Designing a nanobody against a tetrahaem cytochrome protein

How does a binder grip a surface crowded with carboxylates? This site, on a tetrahaem cytochrome domain-containing protein from Gammaproteobacteria, mixes glutamates and aspartates, which are costly to take out of water, with prolines, leucines and tyrosines. All structures and outcomes here are model predictions, and experiments might show otherwise.

Target sequence: MKTILTAMLSLLLTVTASWVYADAEPDWKSLATEYTLKPHHQKLKFDCVMCHQGNDPEAFEPLETESCLSCHGSAKIVADRLQFMDPNHTNPHNSFHDGLSLDCYECHAEHEPSTNLCADCHTTTSWMGKVP

Starting nanobody: QVQLQESGGGLVQAGGSLRVSCAASGRGAEKYAMAWFRQAPGKEREFLAAMNYDGSTEYGDSVRGRFTISRDYAKNSVDLQLDGLRPEDTAVYYCAAARRRRPSVSPELYRYWGQGTQVTVSS

Backbone model:
């Protein structure tokens, strides 16, 4: 009994010491303060990993359109939310130039101001709000 | 976030050449379109060249045939070779980055900017 108990205690200490030295958890609360979300996503209280892959914030990559569509469904679903704009050719998600093929990140940003791609060529104030 | 640092500016005589470099840092910086702009005193920021995500390039009319944009993957930089320099090319040269698939001549569509590097061309 003493030999088995000593071996189990030594194994437990070895495992706990390795675990403590090997992994440090990211400070998700500080990161959430530094990398604020747009208002509509902020009220949903997303964790970082709801959008980003993995659990290492130093390895996070810029999001692809697929990340957005994992919740938003499809480009067509997003375009249909503004389909009342289609008769006037002013739907930014189903435009005359790109149809449904424009990547979300061309305009939308989560942690910095979004850009109005249409304003590069158009005066958009009469038919388009601020890009969220 | 992407951080940009320009280098390689200086004083050069008319007809000379310089190479300006933009080092990009930050996770995923290689996914950004990179562009060069310049601004002379009292003037608006002018588009010079862009290197898009897919490696395609675009040039402003005032510099086409004289300036060449290239990417150095080993140094993670985007360089602008300035040839046939003229006194009117004197300006602060800025590097800019955006998450875009297509080029834009509009400064408003670029999110990240460097501090700039001075190029002075003497007559």

Numbering runs sequentially along each chain, without an antibody scheme. Every mutation is in the binder and is made on the current lead, initially the starting nanobody, which meets the target through its CDR1 and CDR3 loops.

1. Q: In CDR3, R99 lies against target P62 and Y105, hydrogen-bonds to the L63 backbone and pairs with E64, while binder L109 rests on target L117 and D120. What is the expected outcome of R99W/L109N? A: Binding is likely impaired. The candidate cannot be placed reliably on the target, and neither mutation can be singled out.

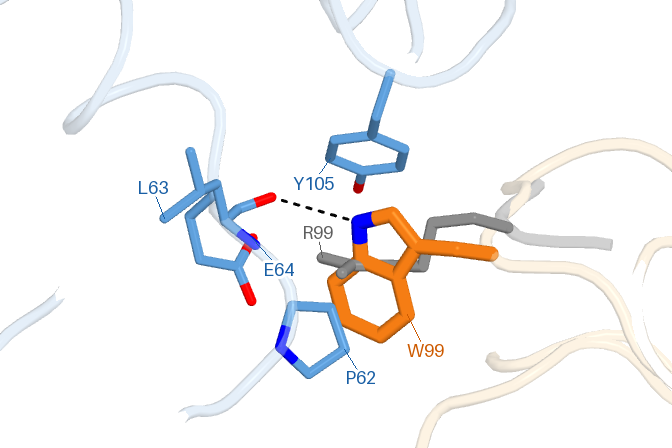
R99W beside target P62, L63, E64 and Y105, with the old side chain gray, the new one orange and target residues blue. Here and below, any dashes link polar atoms that lie close in one sampled model; some don't hold up in repeat predictions, and the text doesn't count them.

2. Q: CDR3 residue R101 forms a salt bridge with target D103 and hydrogen-bonds to target Y105 and, through its backbone, E106. Does R101K hold on any differently? A: Not really; predicted binding is about the same, and the lead stays. Lysine keeps the D103 and E106 links but drops the bond to Y105, suggesting that either positive side chain can serve here.

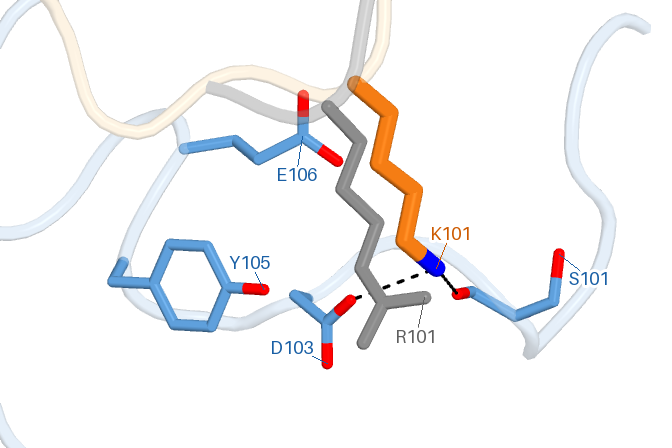
R101K with target D103, Y105 and E106.

3. Q: What does R99T, which replaces the arginine touching target P62, L63, E64 and Y105, do to the strength of the complex? A: It is predicted to weaken it. No dependable pose emerges, but threonine is probably too short to span this patch.

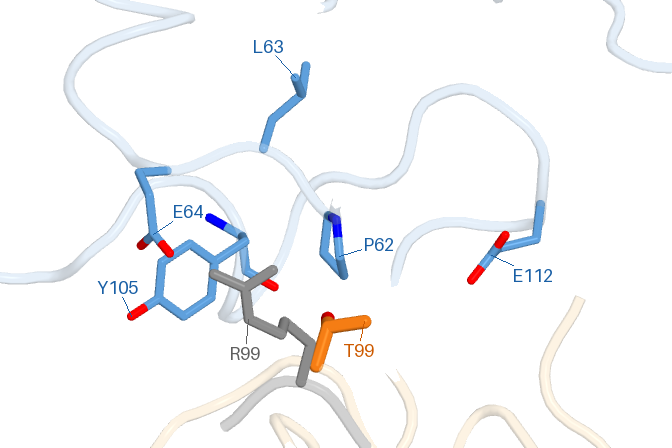
R99T laid onto the earlier design's pose, near target P62, L63, E64 and Y105.

4. Q: In CDR1, R27 contacts target E58 and A59, and G28 grazes target E61 and P62. In CDR3, R111 lies against target E112 and bonds to the P113 backbone. Should R27S/G28K/R111W bind better or worse than the current lead? A: Worse, by prediction. With three mutations and an uncertain placement, the cause stays open.

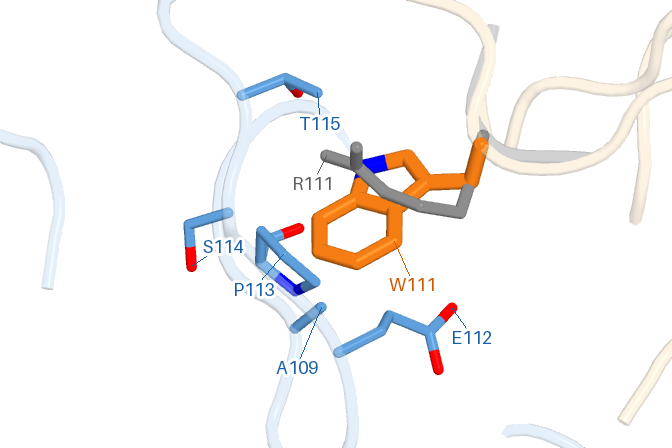
R111W laid onto the earlier design's pose, near target E112, P113 and T115.

5. Q: R99W/S106R/R111N alters the arginine on target P62 and Y105, a CDR3 serine that just reaches target D120, and the arginine on target E112. How is it expected to compare? A: Binding is likely poorer than the current lead's. The modelled arrangement is too uncertain to show why.

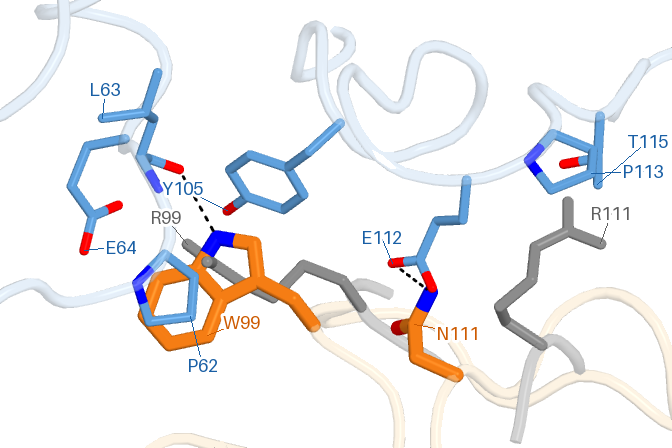
R99W and R111N with target P62, E64, Y105, E112 and P113.

6. Q: R99W/R101K/R111N replaces the arginines that meet target E64, D103 and E112, respectively. Does the binder's hold change? A: Yes, it is predicted to hold on better, and this candidate becomes the current lead. W99 covers target P62, E64 and Y105 and keeps the L63 backbone bond. K101 moves its salt bridge to target E64, which binder K31 releases, and bonds to target Y105. N111 stays against target E112. Both earlier candidates carrying R99W lack R101K and fare worse, so lysine may supply the charge pairing that tryptophan gives up, although no candidate isolates that effect.

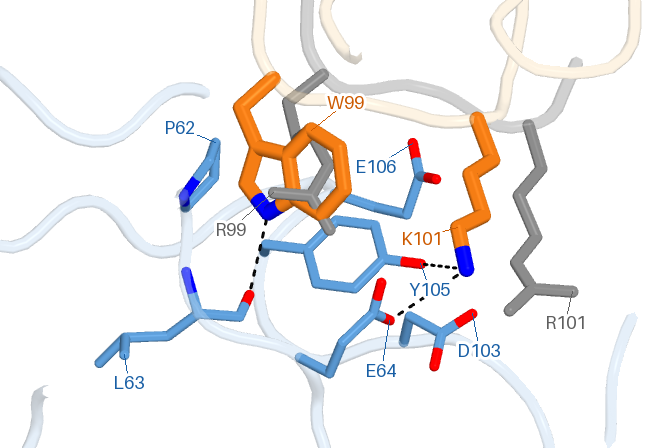
R99W and R101K with target P62, E64, D103, Y105 and E106.

7. Q: Binder R27 now pairs with target E58 and bonds to Y35 and the P57 backbone. In CDR3, E108 brushes target T115, and L109 rests on target T115, L117 and D120. What does R27V/E108V/L109W do to the complex? A: It weakens it greatly in the prediction, leaving no trustworthy pose. Loss of the arginine's polar contacts and crowding by tryptophan are both plausible causes.

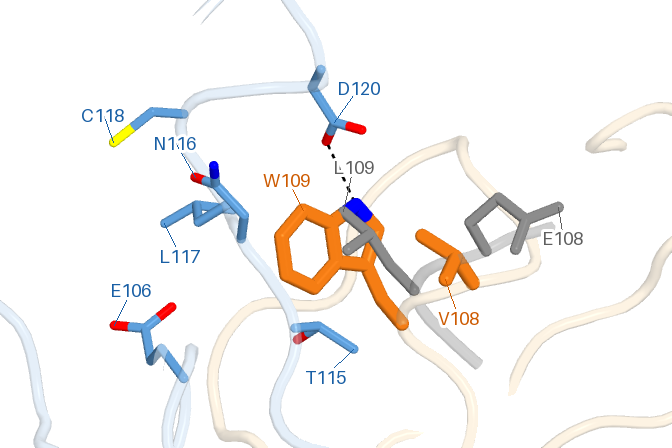
L109W and E108V with target T115, N116, L117 and D120.

8. Q: Binder W99 covers target P62, E64 and Y105 and bonds to the L63 backbone. Should W99V bind better or worse? A: It is expected to bind worse. Valine loses all those contacts and touches target E112 instead. Together with the threonine result, this suggests that position 99 needs more reach than a short, branched side chain offers.

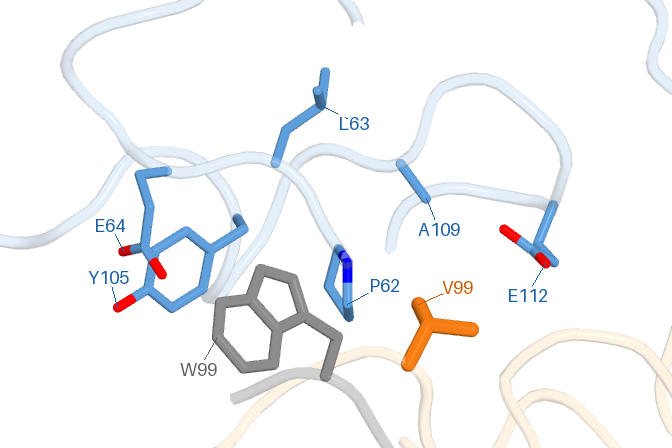
W99V with target P62, L63, E64, Y105 and E112.

9. Q: Binder S106 makes only glancing contact with target D120. What is the expected outcome of S106I? A: Binding is likely much impaired. There is no reliable structure to inspect, but a branched hydrocarbon may fit poorly beside the carboxylate, shielding it from water while offering no hydrogen bond.

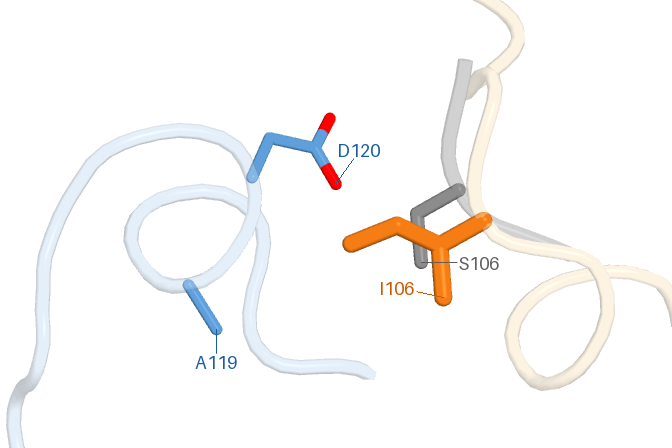
S106I with target A119 and D120.

10. Q: Binder Y112, in CDR3, both leans on and hydrogen-bonds to target E112. Does Y112H hold on any differently? A: Yes, its predicted hold loosens. Histidine keeps the hydrogen bond but loses the packing, so the larger ring probably contributes useful surface contact.

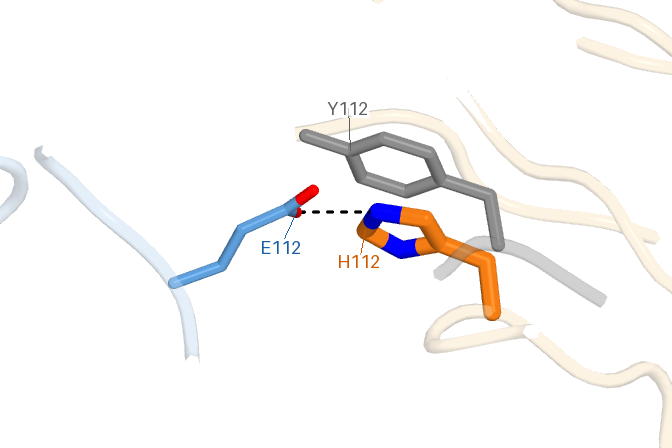
Y112H with target E112.

11. Q: Binder R27 engages target Y35, P57 and E58. In CDR3, R100 pairs with target E106 and bonds to T115, while L109 sits on target T115, L117 and D120. What does R27K/R100I/L109F do to the complex? A: Its computed strength falls sharply, and the pose is unresolved. Isoleucine cannot keep the salt bridge, though the other two mutations may also contribute.

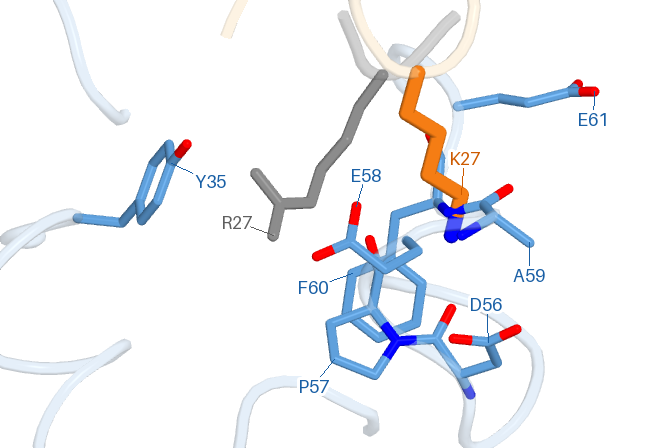
R27K laid onto the earlier design's pose, near target Y35, P57 and E58.

12. Q: Binder P103, in CDR3, scarcely reaches target D120. Should P103L bind better or worse than the current lead? A: It is expected to bind better, and it is carried forward. Leucine makes equally little contact, so the contacts do not explain the gain. Removing proline's backbone constraint may let the loop settle more comfortably.

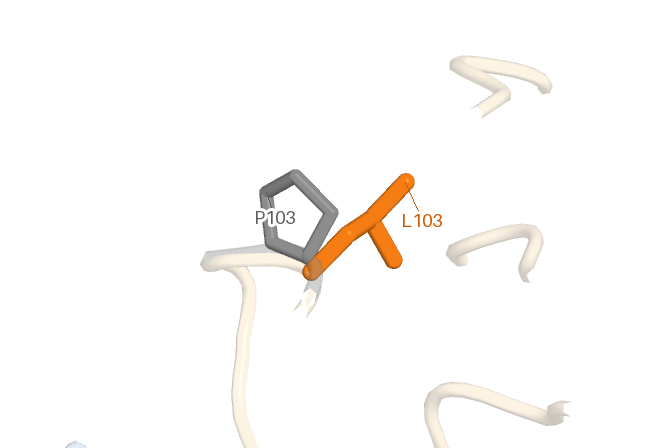
P103L, with no target residue close enough to be drawn.

13. Q: CDR1 residue E30 sits near the like charge of target E61, and binder L109 lies across target T115, N116, L117 and D120. What is the expected outcome of E30K/L109N? A: Binding is likely improved, and both mutations join the current lead. K30 makes no lasting contact, but probably relieves repulsion. N109 rests on target T115 and hydrogen-bonds to D120 and the N116 backbone. Either mutation could account for the gain, and since L109N also appears in candidate 1, any benefit from it may depend on context.

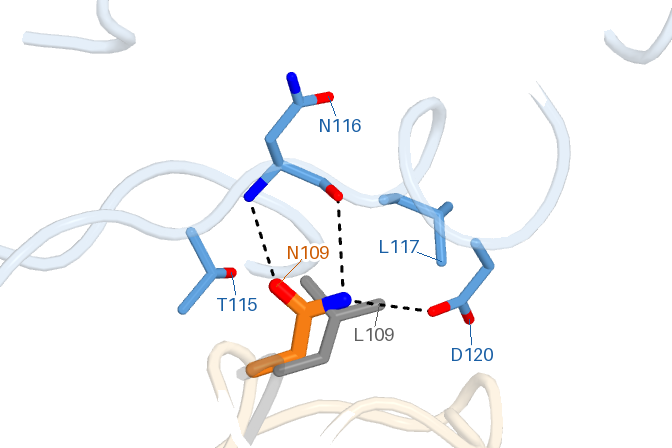
L109N with target T115, N116, L117 and D120.

14. Q: In CDR3, A98 has no consistent target contact, and S106 now hydrogen-bonds to target D120. Does A98V/S106R change the binder's hold? A: Not really; the prediction is about the same, so neither mutation is kept. V98 skims target T115, R106 lies along target A119 and D120, and binder Q1 loses its backbone bond to target Y35. Arginine, being flexible and charged, may suit these surroundings better than isoleucine does.

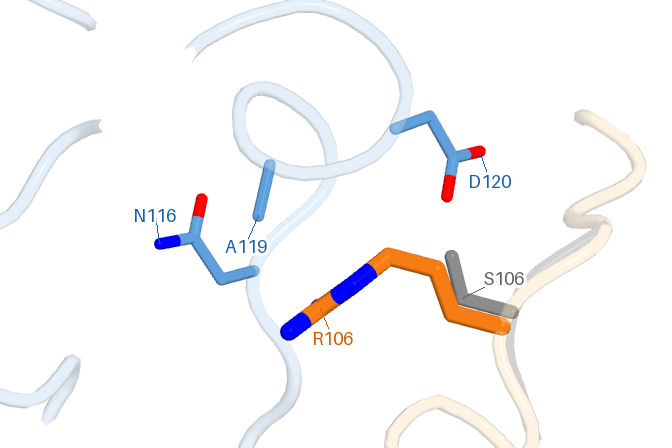
S106R with target N116, A119 and D120.

15. Q: Binder N109 touches target T115 and bonds to D120 and the N116 backbone. What does N109F do to the strength of the complex? A: It is predicted to weaken it greatly. Phenylalanine spreads over target T115, N116, L117 and D120 but makes neither hydrogen bond. Binder R100 also loses its salt bridge to target E106, and binder N111 its bond to the target P113 backbone. The ring's bulk probably disturbs the loop, costing more than the added packing returns.

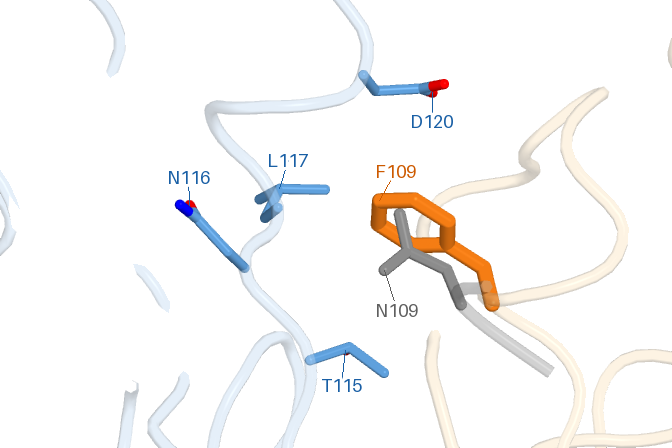
N109F with target T115, N116, L117 and D120.

The best design overall is candidate 13, which carries E30K/R99W/R101K/P103L/L109N/R111N. It is predicted to bind far better than the starting nanobody, and its interface is modelled with moderate confidence.

Final sequence: QVQLQESGGGLVQAGGSLRVSCAASGRGAKKYAMAWFRQAPGKEREFLAAMNYDGSTEYGDSVRGRFTISRDYAKNSVDLQLDGLRPEDTAVYYCAAAWRKRLSVSPENYNYWGQGTQVTVSS

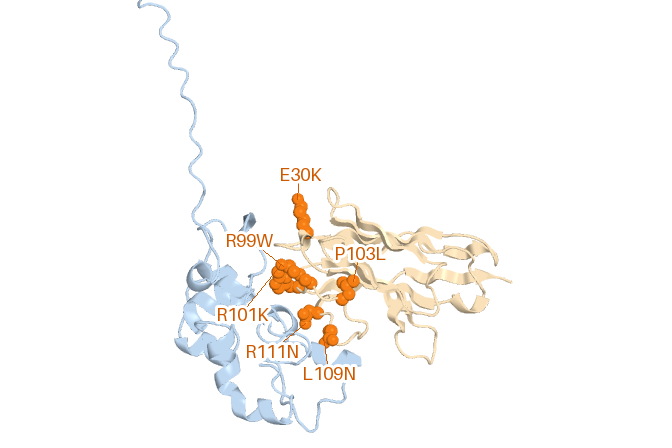
The final complex, with the target pale blue, the binder pale orange and side chains that differ from the start as orange spheres.

What does this target want from a binder? The predictions favor a CDR3 that combines a large side chain at 99 with well-placed positive charges. Tryptophan at 99, favored only in the company of K101 and N111, covers target P62 and Y105 and bonds to the L63 backbone. Beside it, binder R100, K101 and R102 pair with target E106, E64 and D98, respectively. In CDR1, R27 and K31 pair with target E58 and E61. Several of these charges are never mutated alone, so their importance is inferred from the modelled contacts.

Around target D120, the predictions favor small hydrogen-bonding side chains: binder S104, S106 and N109. They also prefer tyrosine to histidine at binder position 112, and leucine to proline at 103. They argue against short, branched side chains at 99, isoleucine at 106, aromatic bulk at 109 and, less certainly, a negative charge at 30.